# Mutating a nanobody against an Actinomycetota DNA-binding protein

The target is a DNA-binding protein from Actinomycetota, possibly a single domain of it: MSDKKTIRTCVGCNKKEEKNKLIRIIQQNGELLIDHKNLLGSRGANLHKSLDCLNWAIKTKAFHKALKFSGALNTSQVLNEFSSEVP

The starting nanobody, numbered sequentially along its chain: QVQLVESGGGLVQPGGSLRLSCAASGFTFSRRFMSWVRQAPGEGFEWVSSIFRDGDTLDGDSAKGRFTTSRDDAKNTLYLQMSNLQPEDTGVYYCATNDDDSYKFGYDSWGQGTQVTVSS

Predicted complex (target, then binder):
């Protein structure tokens, strides 16, 4: 089996992209986290590895929409990861 | 050629205030998302705040209630007004930005930084 044609939309810029070029963002207890394994059962949002895409998604509340979450979301952990050169 | 030049850092006592500036050139500043990032001695980078082209801001936990980020598009200048500074705010403060098509962690353009030292 192959997933080479799996396409997702980045919630930041709304452009379509191959799934393997995107990261998956989840929430747990109101904390935004990167799902590095991409195997968790939580609802996820797809995003380019781009601080611009992350910040735009935060500003437009795209994570609330994609994750169907209505509470406060803490973004500091994800923003810190995106601001360093080392994932 | 993107150029970012920070200024306004210095030595202050705890509880003090500083206003940082970032002079930008070589790109259309008014269309660019801009950020402040800092690095404490021996630590990695910490995102401080960001500002959208329309002036809306995102503040990190360390900045909320103490720091105000603003921009003056007529002067191509980004500002960070810092108040109630504490020793843990010591570090080098950078302004930074990305090309919209850059799909990687980090920023592709950085200033050289300005040192902020908070010490009694």
């Amino acid at each position: 089996m192959s997933d080479k044609k799996t396409i997702r939309t980045c919630v930041g810029c709304n452009k379509k992209e191959e799934k393997n070029k995107l990261i998956r963002i989840i929430q747990q207890n109101g904390e935004l986290l990167i799902d590095h394994k991409n195997l968790l059962g939580s609802r996820g949002a797809n995003l380019h590895k781009s601080l611009d895409c992350l910040n735009w998604a935060i500003k437009t509340k795209a994570f609330h929409k994609a994750l169907k979450f209505s509470g406060a979301l803490n973004t500091s952990q994800v923003l810190n990861e995106f601001s360093s050169e080392v994932p | 050629q993107v150029q970012l030049v920070e200024s306004g850092g210095g030595l202050v006592q705890p509880g003090g205030s500083l206003r940082l500036s970032c002079a930008a050139s070589g790109f259309t500043f008014s269309r660019r998302f801009m950020s402040w990032v800092r690095q404490a001695p021996g630590e990695g980078f910490e995102w401080v705040s960001s500002i959208f082209r329309d002036g809306d801001t995102l503040d990190g936990d360390s900045a909320k209630g103490r720091f105000t980020t603003s921009r003056d598009d007529a002067k191509n200048t980004l500002y960070l007004q810092m108040s109630n500074l504490q020793p843990e705010d010591t570090g080098v403060y950078y302004c930074a930005t990305n090309d919209d098509d850059s799909y990687k962690f980090g920023y592709d353009s950085w200033g050289q930084g300005t040192q902020v030292t908070v010490s009694s």

Every structure and effect on binding described here comes from a prediction model, not from measurement.

## Trial 1: positions 33 and 100

With F to K at position 33 (CDR1) and D to E at position 100 (CDR3), predicted binding is far weaker than for the starting design. The binder's F33 originally rests against target N55, while its D100 only grazes target D52. The model cannot place the variant reliably, perhaps because a flexible, charged lysine replaces a flat ring, though the two mutations are not separated here.

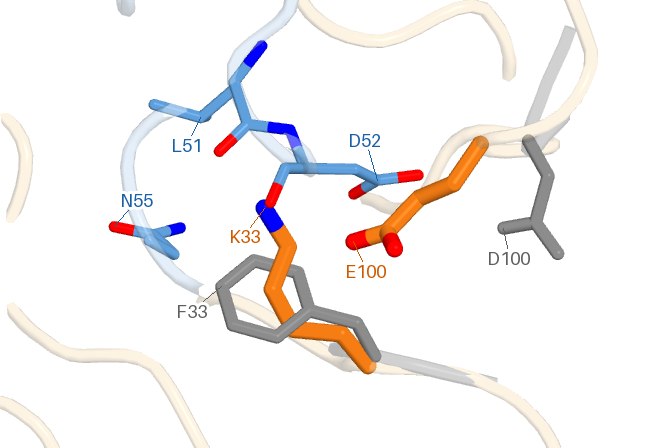
F to K at position 33 and D to E at position 100, overlaid on the earlier pose near target L51, D52 and N55, with old side chains gray, new ones orange and target residues blue. In every panel, a dashed line is a polar contact in that particular model; some don't hold up in repeat predictions, and the text doesn't count them.

## Trial 2: positions 100 and 104

Pairing D to E at position 100 with K to R at position 104, both in CDR3, increases predicted affinity. The binder's E100 makes no persistent target contact, and its R104 keeps the lysine's backbone-to-backbone hydrogen bond with target K49. These contacts do not explain the gain, and neither mutation can be credited alone. Both are carried forward in what is now the current lead. Since E100 is tolerated here, the lysine at position 33 is the likelier cause of the loss in trial 1.

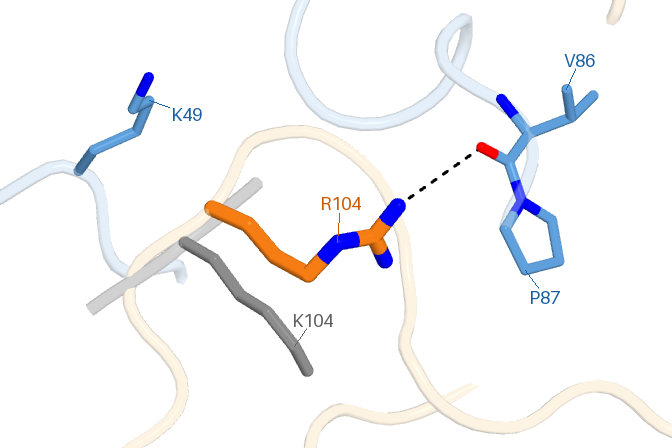
K to R at position 104, with target K49, V86 and P87.

## Trial 3: positions 53 and 104

Computed binding goes down with R to K at position 53 (CDR2) and R to T at position 104. The binder's faint contact from position 53 to target W56 fades. Its T104 loses the backbone bond to target K49 and merely brushes that residue and L51. Binder F105 also slips off target I23 and I34, and binder D61 loses its hydrogen bond to target S76. Threonine branches close to the backbone and may reshape the loop, although the other mutation could contribute.

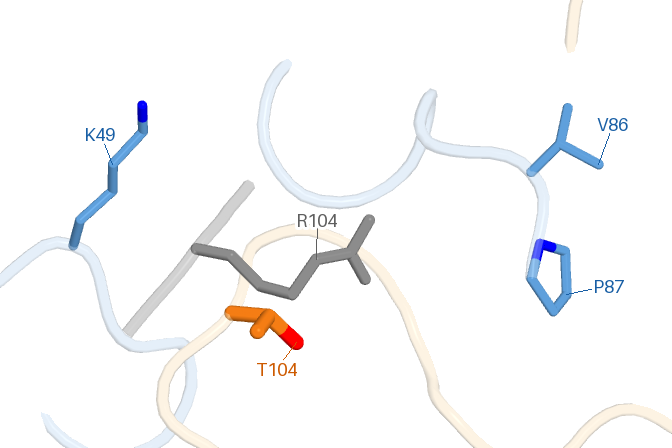
R to T at position 104, with target K49, V86 and P87.

## Trial 4: positions 98 and 103

Two CDR3 mutations, N to D at position 98 and Y to T at position 103, bring a large predicted loss. In the current lead, N98 lies against target L51, and Y103 against target H48 and S50. The variant has no dependable modelled arrangement. Either a new charge beside leucine or the removal of a broad ring could be responsible.

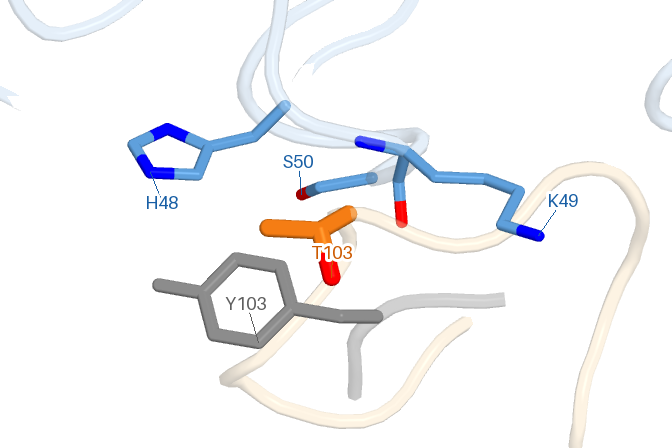
Y to T at position 103, overlaid on the earlier pose beside target H48, K49 and S50.

## Trial 5: positions 104 and 105

R to E at position 104 together with F to T at position 105 (CDR3) makes the nanobody much less likely to bind, by the model. The current lead's R104 bonds to the backbone of target K49, and its F105 nestles among target I23, I34, K49, F82 and E85. The model finds no convincing complex for the variant. Threonine is probably too small and polar for that largely hydrophobic pocket, but the accompanying charge reversal may also matter.

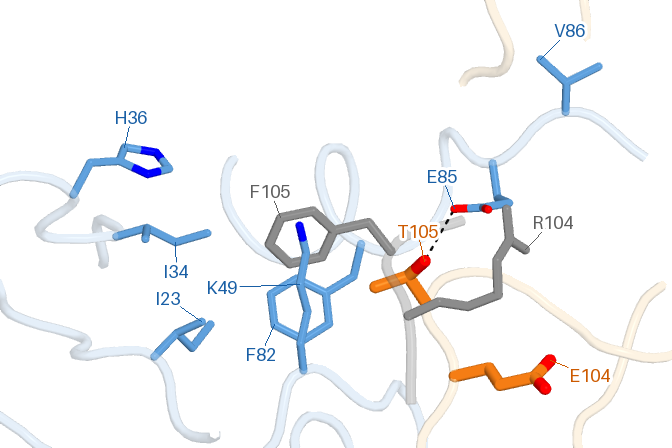
F to T at position 105 and R to E at position 104, with target I23, I34, H36, K49, F82, E85 and V86.

## Trial 6: position 52

On its own, F to E at position 52 (CDR2) sharply decreases predicted affinity. The binder's F52 covers N55 and K59 on a target helix, and with glutamate the placement becomes uncertain. An acid might seem a natural partner for that lysine, but binder D54 and D56 already form salt bridges with it. The ring's flat surface appears more valuable than another negative charge.

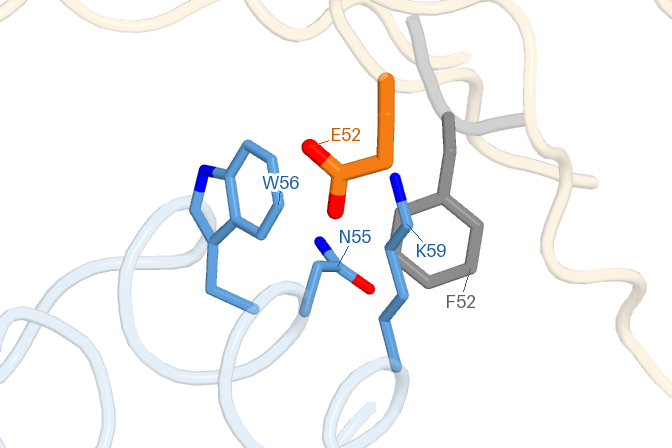
F to E at position 52, with target N55, W56 and K59.

## Trial 7: positions 106 and 107

Predicted binding is much weaker after G to R at position 106 and Y to V at position 107, both in CDR3. The current lead's G106 shares a backbone hydrogen bond with target F82. Its Y107 touches target L51 and S83 and hydrogen-bonds to the serine. The variant cannot be positioned with confidence. Arginine may crowd the close backbone approach, while valine lacks tyrosine's reach and hydroxyl.

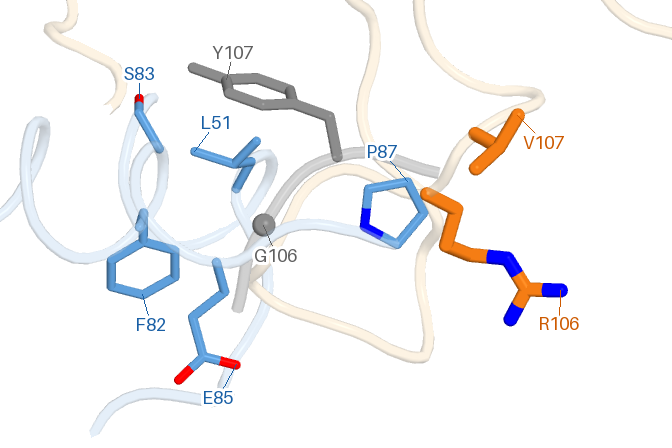
Y to V at position 107 and G to R at position 106, overlaid on the earlier pose with target L51, F82, S83, E85 and P87.

## Trial 8: position 56

D to W at position 56 (CDR2) gives a predicted loss. The binder's aspartate forms a salt bridge with target K59, whereas tryptophan leans against target I58 and K59. The added nonpolar contact apparently does not make up for the lost charge pair.

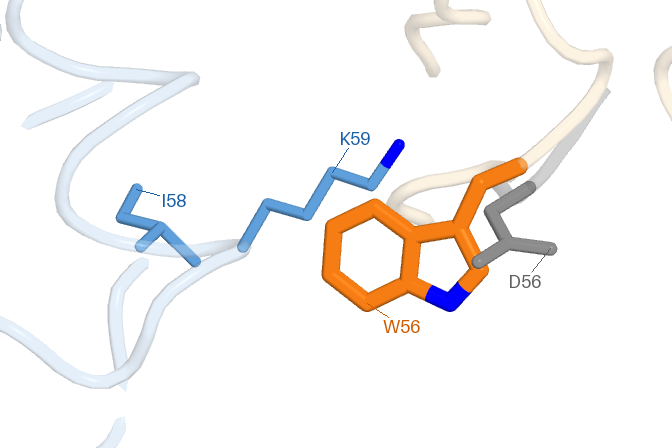
D to W at position 56, with target I58 and K59.

## Trial 9: position 105

With F to W at position 105, computed binding goes up substantially. Like phenylalanine, tryptophan contacts target I23, I34, K49 and F82. It gives up target E85 but reaches L47, L54 and V78, so the larger ring seems to fill the hydrophobic pocket between the target's strands and helices more completely.

The surrounding interface shifts too. Binder F33 gains contact with target L51, framework V37 with target S83, and binder F52 with target I58. The gain comes despite the loss of hydrogen bonds from binder D61 to target S76 and binder G106 to target F82, and of binder Y103's contact with target S50. This variant becomes the current lead, retaining E100 and R104.

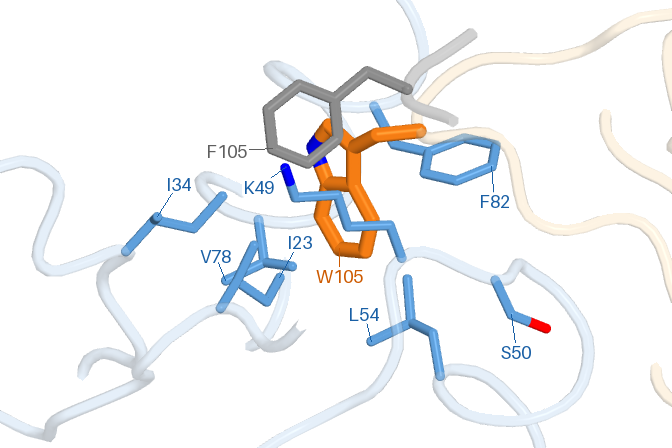
F to W at position 105, with target I23, I34, K49, S50, L54, V78 and F82.

## Trial 10: positions 98 and 107

Combining N to E at position 98 with Y to H at position 107 produces a steep predicted loss. In the current lead, both residues touch target L51, and Y107 also meets target F82 and S83. No reliable complex emerges for the variant. Both replacements make the surface facing the leucine more polar, which may suit it poorly.

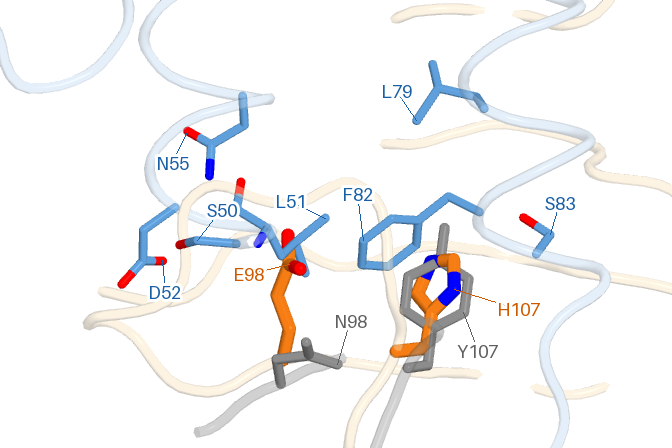
Y to H at position 107 and N to E at position 98, overlaid on the earlier pose with target S50, L51, D52, N55, L79, F82 and S83.

## Trial 11: positions 103 and 107

Y to W at position 103 plus Y to S at position 107 leaves the design far less likely to bind, by the model. The current lead's Y103 sits against target H48, and its Y107 spans target L51, F82 and S83. The variant's placement is unresolved. Serine keeps a hydroxyl but probably cannot cover the same distance, though the bulkier ring at position 103 could also be at fault.

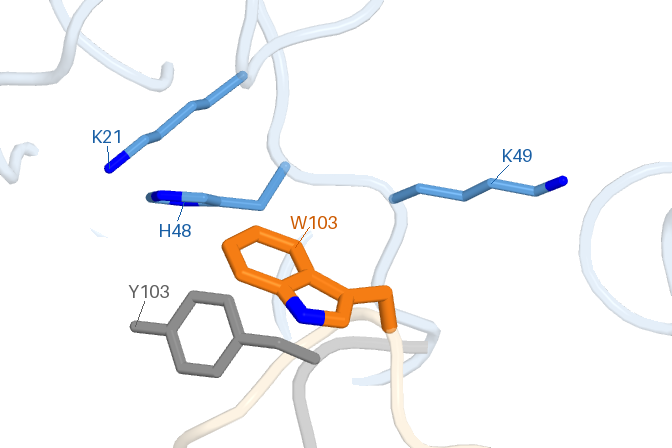
Y to W at position 103, with target K21, H48 and K49.

## Trial 12: position 107

Predicted affinity decreases greatly with Y to W at position 107 alone. Tryptophan keeps the contacts with target L51, F82 and S83, including a hydrogen bond to S83, so the local contacts do not explain the drop. Elsewhere, binder W105 loses target L47 and L54, and binder F52 loses target I58, although binder D61 regains its bond to target S76. The larger ring may shift the nanobody enough to loosen W105 in its pocket.

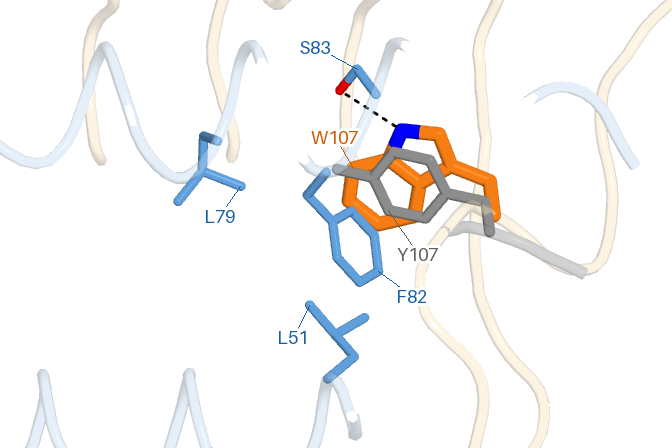
Y to W at position 107, with target L51, L79, F82 and S83.

## Trial 13: positions 33 and 106

F to Y at position 33 and G to S at position 106 together send computed binding far down. The current lead's F33 lies against target L51 and N55, while its G106 just skims target F82 and E85. The model no longer settles on a trustworthy complex. Each mutation adds only a small polar group, suggesting that at least one site has little tolerance for extra bulk or polarity.

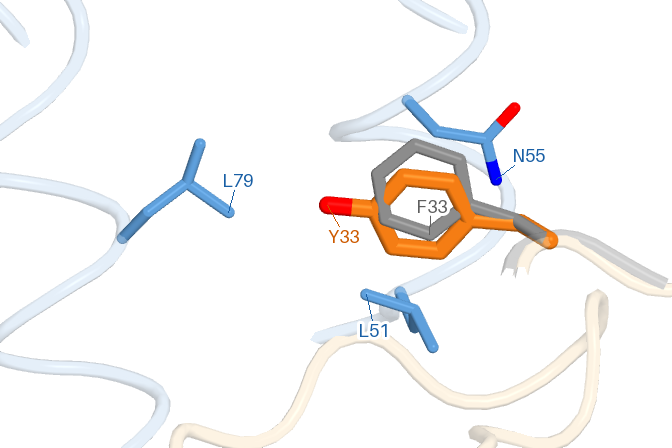
F to Y at position 33, overlaid on the earlier pose with target L51, N55 and L79.

## Trial 14: position 98

N to E at position 98, now by itself, causes a large predicted loss. The binder's neutral asparagine touches target L51, and with glutamate the binding geometry is uncertain. A longer, charged side chain probably fits badly against leucine. This mutation could account for the result of trial 10, so the histidine tested there cannot be judged separately.

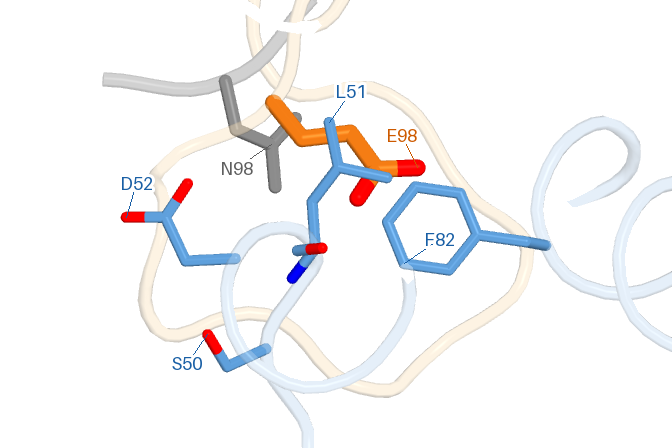
N to E at position 98, overlaid on the earlier pose with target S50, L51, D52 and F82.

## Trial 15: positions 105 and 106

After W to S at position 105 and G to R at position 106, predicted binding is far weaker. The current lead's W105 fills the hydrophobic pocket, with G106 lightly touching target F82 and E85. The variant yields no credible placement. Serine would leave the pocket mostly empty and arginine may crowd its edge, but their shares of the loss are unknown.

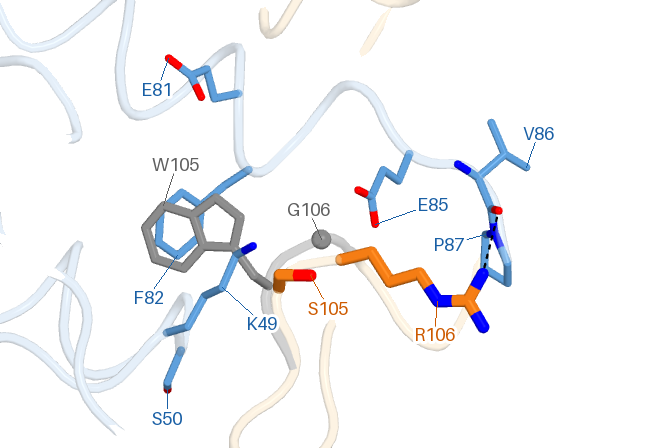
W to S at position 105 and G to R at position 106, with target K49, S50, E81, F82, E85, V86 and P87.

## Trial 16: position 98

N to R at position 98 makes the nanobody much less likely to bind, by the model. Arginine replaces the binder's small neutral contact with target L51, and the complex again becomes ill-defined. Aspartate (alongside another mutation), glutamate and arginine all accompany large predicted losses, suggesting that this site disfavors charge of either sign.

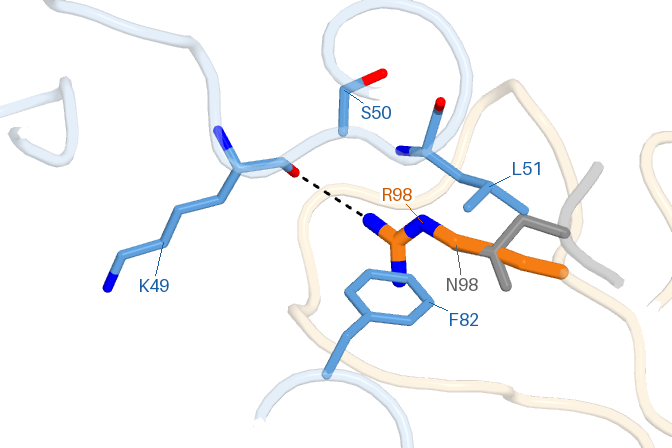
N to R at position 98, with target K49, S50, L51 and F82.

## Trial 17: position 106

G to L at position 106 markedly decreases predicted affinity. Where glycine only skirts target F82 and E85, leucine presses against target L51 and F82. However, binder S102 and R104 lose their backbone hydrogen bonds to target S50 and K49, respectively, and binder W105 loses target I23. The added side chain seems to displace the loop, which fits the predicted losses in the variants carrying serine or arginine here.

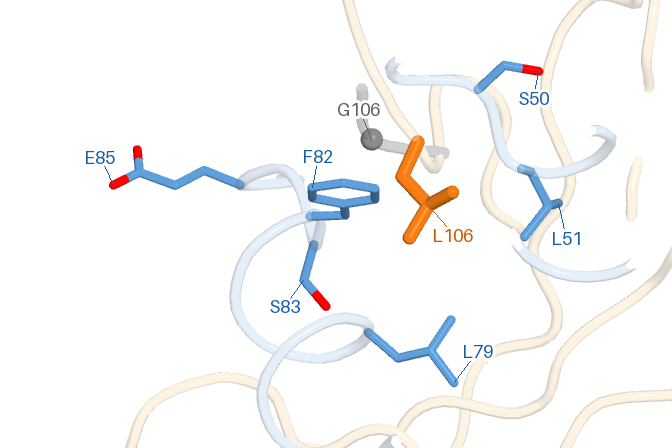
G to L at position 106, with target S50, L51, L79, F82, S83 and E85.

## The resulting design

The best design overall comes from trial 9 and carries D to E at position 100, K to R at position 104 and F to W at position 105. Its interface is modelled with confidence, and its predicted binding is far stronger than that of the starting nanobody.

Its sequence is: QVQLVESGGGLVQPGGSLRLSCAASGFTFSRRFMSWVRQAPGEGFEWVSSIFRDGDTLDGDSAKGRFTTSRDDAKNTLYLQMSNLQPEDTGVYYCATNDEDSYRWGYDSWGQGTQVTVSS

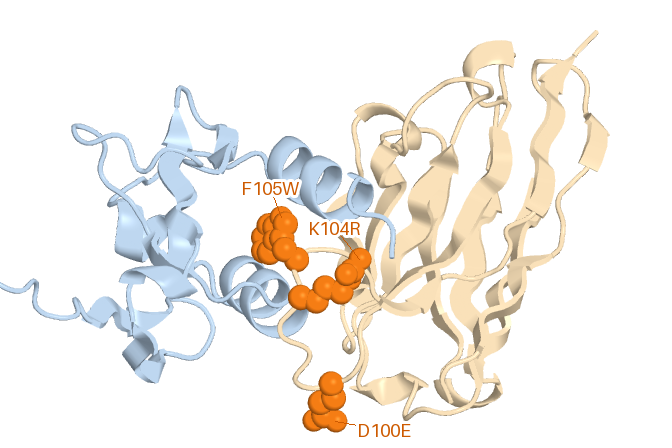
The final complex, with the target pale blue, the binder pale orange and the side chains that differ from the start as orange spheres.

## What this target wants from a binder

The predictions favor a large aromatic side chain at binder position 105, with tryptophan the best tried, in the pocket lined by target I23, I34, L47, L54, V78 and F82. The loop around it appears to need glycine at 106 and tyrosine at 107, which meets target L51, F82 and S83. A small neutral residue such as asparagine suits position 98. Binder R104 bonds to the backbone of target K49 and Y103 rests on target H48, although both positions were only changed in pairs.

Along the target helix bearing N55 and K59, the model favors phenylalanine at binder position 52 and probably at 33. It also favors aspartate at 56, which joins binder D54 in pairing with target K59. Framework V37, F45, W47 and W110, none of them mutated, cover the target's C-terminal helix and tail.

The predictions argue against charge at binder position 98, an acid at 52, trading the salt bridge at 56 for bulk, a side chain at 106 and a larger ring at 107. Extra bulk gives a predicted gain where it fills the pocket, and a predicted loss where it seems to disturb the loop that reaches into it.